# Designing an Antibody Fv against the IS3510f Transposase

The target is the transposase for IS3510f, from Bacteria.

Target sequence: MSPEHSIDIFLGLDVGKSEHHACALDRDGNKVFDKPLPQLESELAGVFHQLQELGTVLVIVDQPNTIGALPIAVARDCGCEVGYLPGLAMRKAADLYPGRAKTDKRDAFIIADTEASRV

Starting antibody Fv, heavy chain (HC) and light chain (LC), each numbered sequentially from its first residue: VH: EVQLVESGGGLVQPGGSLRLSCAASGFTSNTNAMHWVRQAPGKGLEWVAYIYPRTGYASYADSVKGRFTISADTSKNTAYLQMNSLRAEDTAVYYCARRGERIRRGGYYYYPGGLAYWGQGTLVTVSS VL: DIQMTQSPSSLSASVGDRVTITCRASQSNVYKVAWYQQKPGKAPKLLIYSDSNLQSGVPSRFSGSRSGTDFTLTISSLQPEDFATYYCQQASFGTYTFGQGTKVEIK

Predicted starting complex, target first:
């Protein structure tokens, strides 16, 4: 597989009302970012751009039908790729990880880790 | 075809100001940052700043924060470095640089890492 | 912040030699290192990006690799045009940092 095809940074985003939980991984599974992001265009763009300096960024959300999601619009405007992890795939992926409690932080990590593990 | 051309260098006294320009041509996309990298005589490379022209987002090296301001005019495909409160240690050749163009393969765009394009540099000399 | 410690600072080698230059990152969250060649009076030229990807137009004798926080540029068979100064560069979250440089001289 040629490296020029590769996504370099996988940003899993658990969309929330006032802020989002975000986890960014590289292809080797190293955490690059693991912090809340406010629902604010300039803050989102800043983080996306900082990640874009590390390589090609795929922003992954678990709810593809979230119409008012500001981060999807900002990611596209910044030139990031956007992907969706359907709810069924999310439930199956969550079953593979230790821990029973669902949290926004855990869900963001699962989103990013699931996509980073694909070929 | 693809070119980056710096201008605006010259001799300036300590405490003075200069504005550098970097004109870009031949690029197909403006989603990548424009960078400034400097090199003092006989020394290594030092990253200075970058700006994403589309959003205006900028980042600076600690050595220049508060003194330098990077900006862009997308209508002219030009980035600027406003340098204020100049010091002798700011003496350097200033290069503008940019990452490689994004590549479309299948359903994705991806961006090569590294600064693939460089100008020829403009010399800034700060001395009394 | 993140330091990139490049070694050696200089080396002497003969045409045909295998040359290895190393950068060590001060933190474990550094990856996707780039390597540049610079000749006197010229702008740097990108050789390797994202640790191991060869830039278009760069000879295949150049290669890059990573092991933990150590990043390596290798020239498998040194040619006369390879005498230059080499820099590694990382893009951490928010900033860029270059190594101090390695001058490769003819023996």
């Amino acid at each position: 597989m040629s490296p020029e095809h590769s996504i370099d940074i996988f940003l899993g985003l658990d969309v929330g009302k006032s802020e989002h939980h975000a986890c960014a991984l590289d292809r080797d599974g190293n955490k690059v970012f693991d912090k809340p992001l406010p629902q604010l265009e300039s803050e989102l763009a800043g983080v996306f751009h900082q990640l874009q300096e590390l390589g090609t960024v795929l922003v992954i959300v678990d709810q593809p039908n979230t119409i008012g999601a500001l981060p999807i619009a900002v990611a596209r405007d910044c030139g990031c790729e956007v992907g969706y992890l359907p709810g069924l795939a999310m439930r199956k992926a969550a079953d593979l990880y230790p821990g029973r409690a669902k949290t926004d932080k855990r869900d963001a990590f699962i989103i990013a880790d699931t996509e980073a593990s694909r070929v | 075809e693809v070119q980056l051309v710096e201008s605006g260098g010259g001799l300036v006294q300590p405490g003075g100001s200069l504005r550098l320009s970097c004109a870009a041509s031949g690029f197909t996309s403006n989603t990548n940052a424009m960078h400034w990298v400097r090199q003092a005589p006989g020394k290594g490379l030092e990253w200075v700043a970058y700006i994403y022209p589309r959003t205006g987002y900028a980042s600076y090296a600690d050595s220049v924060k508060g003194r330098f301001t990077i900006s862009a005019d997308t209508s002219k495909n030009t980035a600027y470095l406003q340098m204020n409160s100049l010091r002798a240690e700011d003496t350097a050749v200033y290069y503008c640089a940019r990452r490689g163009e994004r590549i479309r393969r299948g359903g994705y765009y991806y961006y090569p890492g590294g600064l693939a394009y460089w100008g020829q540099g403009t010399l800034v000399t700060v001395s009394s | 912040d993140i330091q990139m410690t490049q070694s050696p600072s200089s080396l002497s080698a003969s045409v045909g030699d295998r040359v290895t230059i190393t950068c060590r990152a001060s933190q474990s969250n550094v990856y996707k290192v780039a390597w540049y060649q610079q000749k006197p009076g010229k702008a740097p030229k990108l050789l390797i990006y994202s640790d191991s990807n060869l830039q278009s137009g760069v000879p295949s004798r150049f290669s890059g690799s990573r092991s933990g926080t150590d990043f390596t540029l290798t020239i498998s068979s040194l040619q006369p045009e390879d005498f230059a100064t080499y820099y590694c560069q990382q893009a951490s979250f928010g900033t860029y940092t270059f190594g101090q440089g390695t001058k490769v001289e003819i023996k």

Every structure and every effect on binding described here is computed by a structure prediction model, not measured, and real binding may differ.

## 1. HC Y52L with HC Y110R

This mutant combines two heavy-chain mutations, Y52L in CDR-H2 and Y110R in CDR-H3. It is expected to be a much weaker binder than the starting design, so neither mutation is kept. In the starting design, HC Y52 packs against the target's H49 and E53 and also hydrogen-bonds to E53, while HC Y110 packs against the target's H5. For the mutant, the model settles on no reliable placement of the binder, so no replacement contacts can be read for L52 or R110. Both mutations remove an aromatic ring from the interface, which may be part of the problem. Since they are made together, the loss can't be assigned to either one.

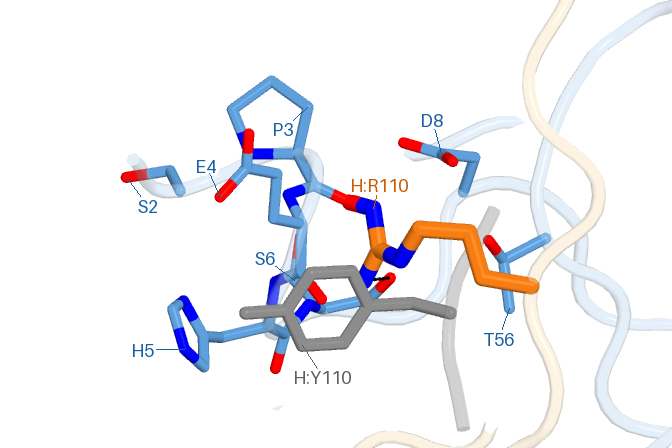
Close-up of HC Y110R, with the old side chain in gray, the new one in orange and the target's residues, including H5, S6 and T56, in blue. Here and below, any dashes link polar atoms that lie close in one sampled model; a bond that most other predictions lack is treated as absent in the text.

## 2. HC Y57L with LC Y96V

Here Y57L in CDR-H2 is paired with Y96V in CDR-L3. Predicted affinity falls far below that of the starting design, which remains the working design. HC Y57 packs against the target's G46, H49 and Q50 and hydrogen-bonds to Q50. LC Y96 packs against E53 and hydrogen-bonds to it. Again the predicted pose is too uncertain to show what L57 and V96 would touch. A likely reason for the drop is that leucine and valine side chains are purely hydrocarbon and can't replace either tyrosine's hydrogen bond to this polar stretch of helix. How the damage divides between the two positions is unknown.

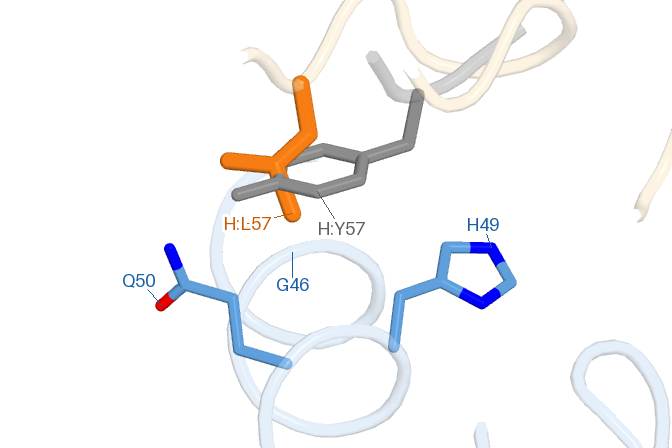
Close-up of HC Y57L beside the target's G46, H49 and Q50.

## 3. HC R105Y

The single mutation R105Y, in CDR-H3, is expected to give a stronger binder, and it is carried forward into the working design. R105 both packs against the target's H5 and hydrogen-bonds to it. Y105 keeps the packing but not the hydrogen bond. Elsewhere, HC Y110 now also packs against the target's I7, and LC Y49 packs against E4. One hydrogen bond is therefore exchanged for broader contact. A plausible reading is that an aromatic side chain suits the ring of H5 better than a flexible, charged arginine does.

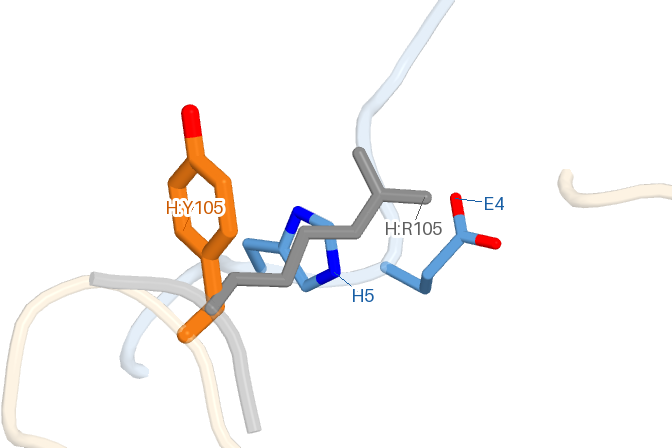
Close-up of HC R105Y beside the target's E4 and H5.

## 4. HC Y50H with LC Y31T

This mutant joins Y50H in CDR-H2 to Y31T in CDR-L1. It is predicted to be strongly deleterious, and the working design stays as it was. H50 still packs against the target's E53, as Y50 does. The light chain changes more: Y31 packs against D26, V32 and L54, whereas T31 keeps only L54. Some contacts appear elsewhere, with HC T31 reaching G79, HC Y108 reaching L58 and LC A91 packing against E53, yet they don't rescue the prediction. Threonine is much smaller than tyrosine, which probably explains the lost contacts at LC 31. Whether that loss or the histidine matters more is left open by the pairing.

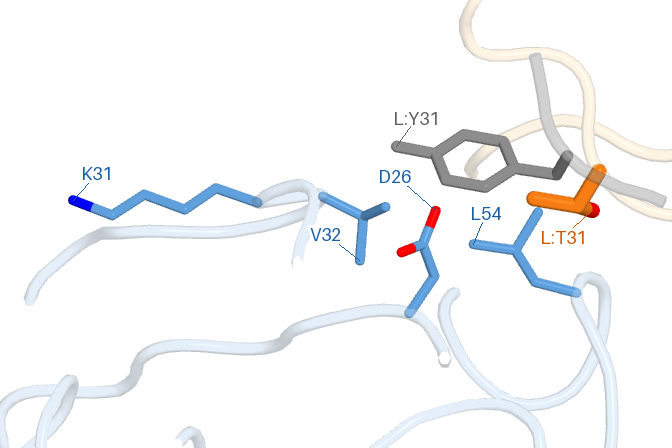
Close-up of LC Y31T beside the target's D26, K31, V32 and L54.

## 5. LC K32R

A single mutation in CDR-L1, K32R swaps one positively charged side chain for another. Predicted affinity is nevertheless far lower, and K32 is retained. In the working design, K32 forms a salt bridge with the target's D8. With R32, the model gives no dependable pose, so it is unclear whether that salt bridge survives. Charge alone can't account for the result, because arginine carries the same charge as lysine. The contacts offer no explanation.

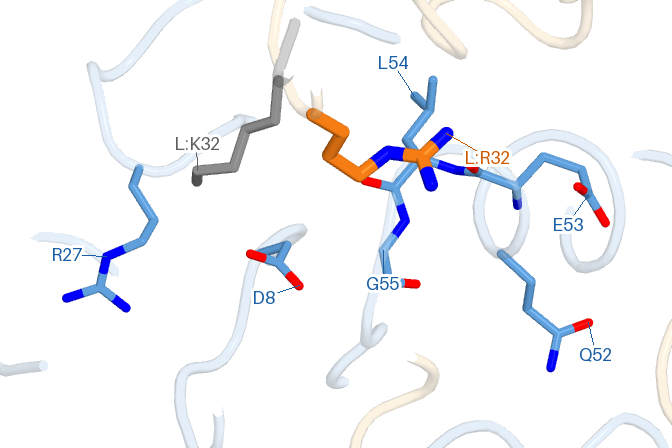
Close-up of LC K32R, laid onto the earlier design's pose, with target residues including D8, R27 and E53.

## 6. HC Y50G

Y50G, in CDR-H2, replaces a large aromatic side chain with none at all. The mutant is expected to be a much weaker binder, and the working design keeps Y50. That tyrosine packs against the target's E53, in the middle of a helix. The model can't place the glycine mutant with confidence. The simplest inference is that glycine has no side chain with which to cover E53, leaving a gap where the tyrosine was.

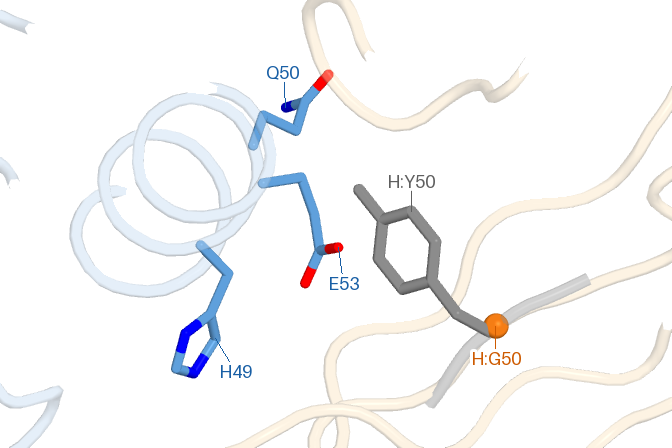
Close-up of HC Y50G, laid onto the earlier design's pose, beside the target's H49, Q50 and E53.

## 7. HC Y111N with LC A91P

Two CDR-3 loops change together here: Y111N in CDR-H3 and A91P in CDR-L3. The pair is predicted to be beneficial, and both mutations enter the working design. Y111 hydrogen-bonds through its side chain to the backbone of the target's G79, and also packs there. N111 lets G79 go and hydrogen-bonds through its side chain to the backbone of G55 instead. The backbone hydrogen bond from position 111 to T56 is present before and after. On the light chain, A91 makes only slight contact with E53 and L54, while P91 packs firmly against both.

There are costs: HC R54 and HC R99 lose hydrogen bonds to the backbones of D77 and Q52, and HC Y110 no longer packs against I7. Proline's larger side chain may help fill the space near L54, but the gain belongs to the pair, not to either mutation alone.

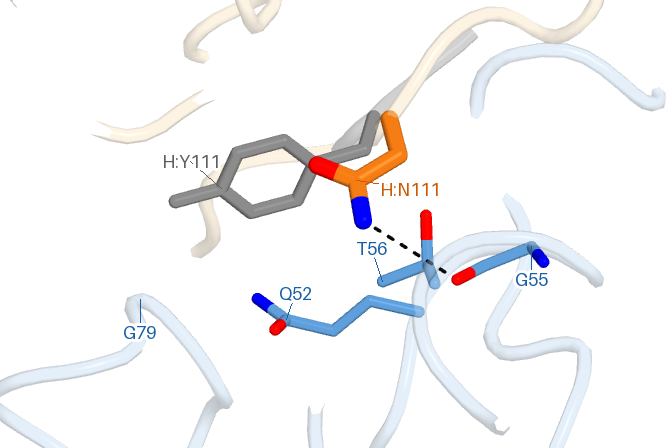
Close-up of HC Y111N beside the target's Q52, G55, T56 and G79.

## 8. HC Y52Q

Position 52 of CDR-H2 is changed again, this time alone, as Y52Q. Predicted affinity falls sharply, so the tyrosine stays. In the working design, Y52 packs against the target's H49 and E53, hydrogen-bonds to E53, and also hydrogen-bonds to the backbone of H49. Glutamine could in principle form hydrogen bonds too, but the model finds no trustworthy pose for it. This suggests that polarity is not enough here and that the aromatic ring matters, which also fits the poor result for the mutant carrying Y52L.

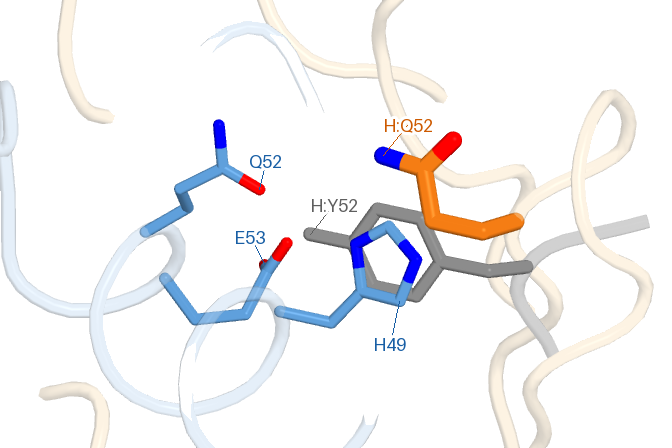
Close-up of HC Y52Q beside the target's H49, Q52 and E53.

## 9. LC V30S

V30S, in CDR-L1, puts a small polar side chain in place of a hydrophobic one. It is expected to be a stronger binder, and S30 joins the working design. V30 has no lasting contact with the target. S30 packs against D26 and R27, and its side chain hydrogen-bonds to D26 and to the backbone of R27, while its own backbone hydrogen-bonds to D26. Nearby, the backbone of LC S28 hydrogen-bonds to N30, and LC Y31 adds packing against I9. HC I103 also gains contact with E4. The likely reason is polarity: serine can hydrogen-bond to this charged stretch of the target, and valine's side chain can't.

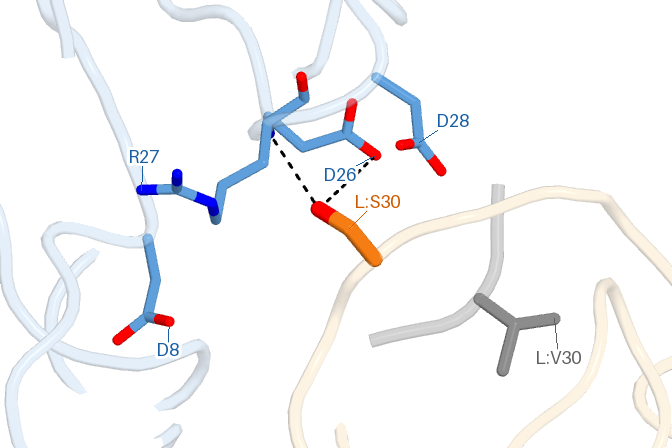
Close-up of LC V30S, with the old binder laid onto the new pose, beside the target's D8, D26, R27 and D28.

## 10. HC T31I with LC Y31F

T31I in CDR-H1 is combined with Y31F in CDR-L1; the shared number is a coincidence of two separate chains. The pair is predicted to be neutral, and the working design is unchanged. HC T31 has no steady target contact, whereas I31 packs against the target's C78. On the light chain, F31 packs against the same four residues as Y31: I9, D26, V32 and L54. Losing the tyrosine's hydroxyl seems to cost little, as no hydrogen bond to the target is seen from it.

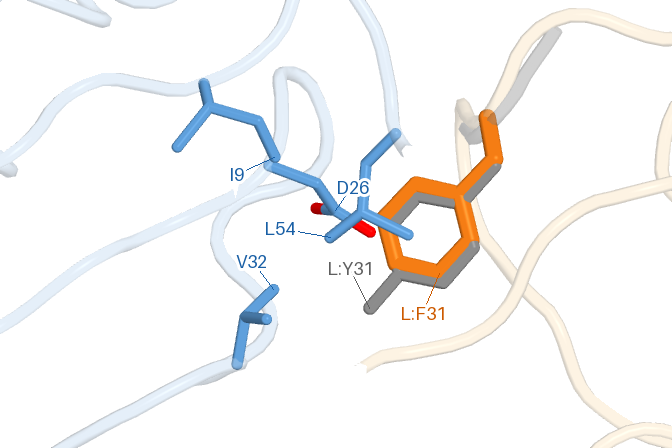
Close-up of LC Y31F beside the target's I9, D26, V32 and L54.

## 11. HC T31I

Taken alone, T31I in CDR-H1 leaves predicted affinity essentially level, and T31 is kept. I31 again packs against the target's C78. Against that, LC Y31 loses its packing on I9, and LC N53 loses a hydrogen bond to S2. The new hydrophobic contact may simply be offset by these small losses.

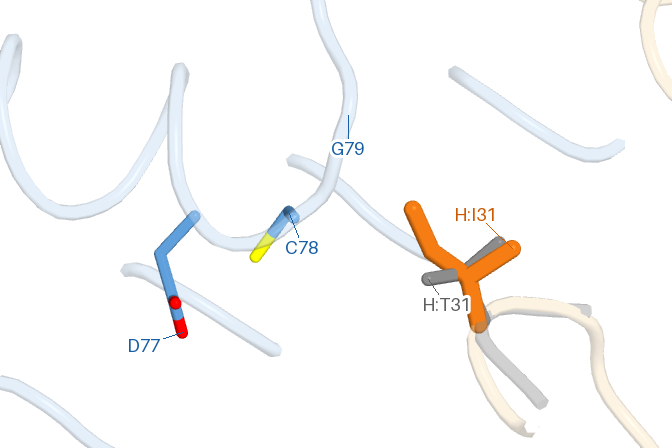
Close-up of HC T31I beside the target's D77, C78 and G79.

## 12. HC Y108I with LC K32R

This mutant pairs Y108I in CDR-H3 with a second appearance of K32R in CDR-L1. No real change in affinity is predicted, and neither mutation is adopted. Y108 packs against the target's I7 and E81; I108 keeps only E81. R32 holds the salt bridge to D8 and packs against P3, but it also sits near R27, which carries the same charge, and LC S50 loses its packing on E4. K32R looked severely harmful in the earlier working design, so its effect seems to depend on its surroundings. The contacts don't show why.

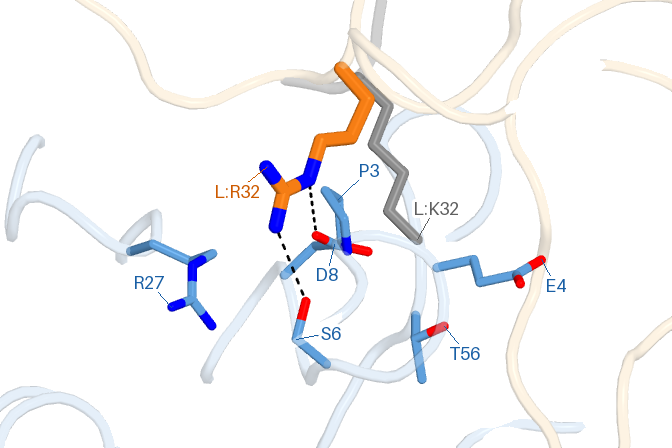
Close-up of LC K32R with target residues including P3, D8 and R27.

## 13. LC S30Y

S30Y, in CDR-L1, replaces the small serine with a large aromatic residue. It is expected to be a weaker binder, and S30 remains. Y30 packs against the target's D26 and D28 and gains a hydrogen bond to D28, but the hydrogen bonds to D26 and to the backbone of R27 disappear. LC S28, Y31 and Y49 also each lose a contact, with N30, I9 and E4 respectively. Tyrosine's bulk probably prevents the close fit that serine achieves.

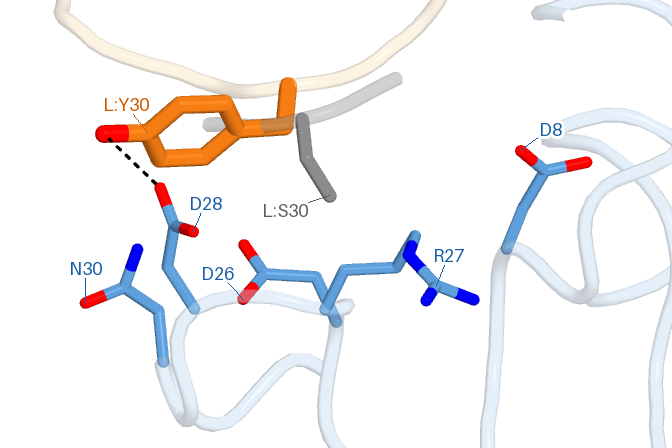
Close-up of LC S30Y beside the target's D8, D26, R27, D28 and N30.

## 14. LC Y31F

Y31F, in CDR-L1, now stands alone. It is predicted to be neutral, and Y31 is retained. F31 preserves the packing against the target's I9, D26, V32 and L54, and LC K32 gains a hydrogen bond to the backbone of P3. The aromatic ring, common to both residues, appears to do most of the work here.

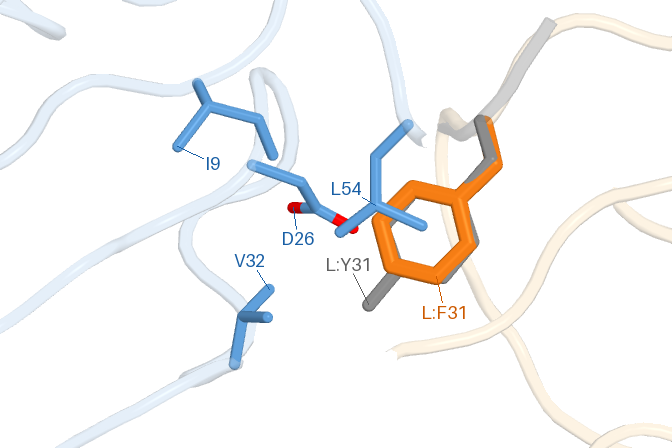
Close-up of LC Y31F beside the target's I9, D26, V32 and L54.

## The best design

The best design is the one reached with LC V30S. It carries HC R105Y, HC Y111N, LC A91P and LC V30S, and is predicted to be a far stronger binder than the starting design.

Final sequence: VH: EVQLVESGGGLVQPGGSLRLSCAASGFTSNTNAMHWVRQAPGKGLEWVAYIYPRTGYASYADSVKGRFTISADTSKNTAYLQMNSLRAEDTAVYYCARRGERIRYGGYYYNPGGLAYWGQGTLVTVSS VL: DIQMTQSPSSLSASVGDRVTITCRASQSNSYKVAWYQQKPGKAPKLLIYSDSNLQSGVPSRFSGSRSGTDFTLTISSLQPEDFATYYCQQPSFGTYTFGQGTKVEIK

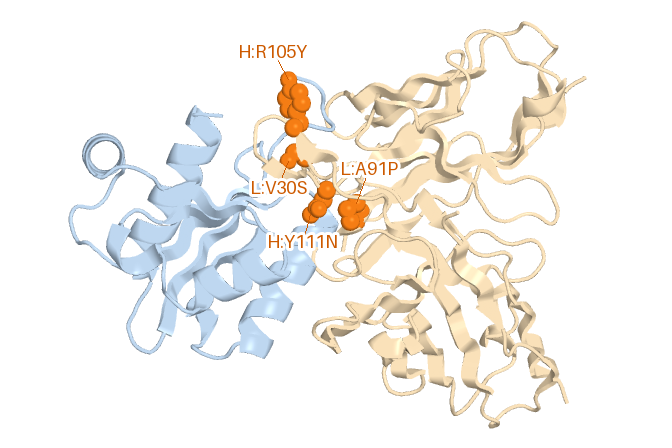
The whole final complex, with the target in pale blue, the binder in pale orange and the side chains that differ from the start as orange spheres.

## What this target wants from a binder

The predictions favor a tyrosine-rich CDR-H2 against the target's helix around H49, Q50 and E53. Y52 is the clearest case, since glutamine alone fails there. Y50 should also stay large, as glycine fails. HC Y57 and LC Y96 look important, but they were only changed together. HC R54 and R99 form salt bridges with D77 and E53; neither was varied, so their value is inferred from contacts alone.

Near H5, an aromatic residue at HC 105 is favored over arginine. N111 and LC P91 are favored as a pair. In CDR-L1, position 30 suits a small side chain that can hydrogen-bond, not valine or bulky tyrosine. Position 31 accepts tyrosine or phenylalanine, while threonine appears only in a failed pair. Lysine is the safer choice at position 32, facing D8, because arginine gives mixed results.

The main things to avoid are trimming the CDR-H2 tyrosines and assuming that any added contact helps: HC T31I gains one without a predicted benefit.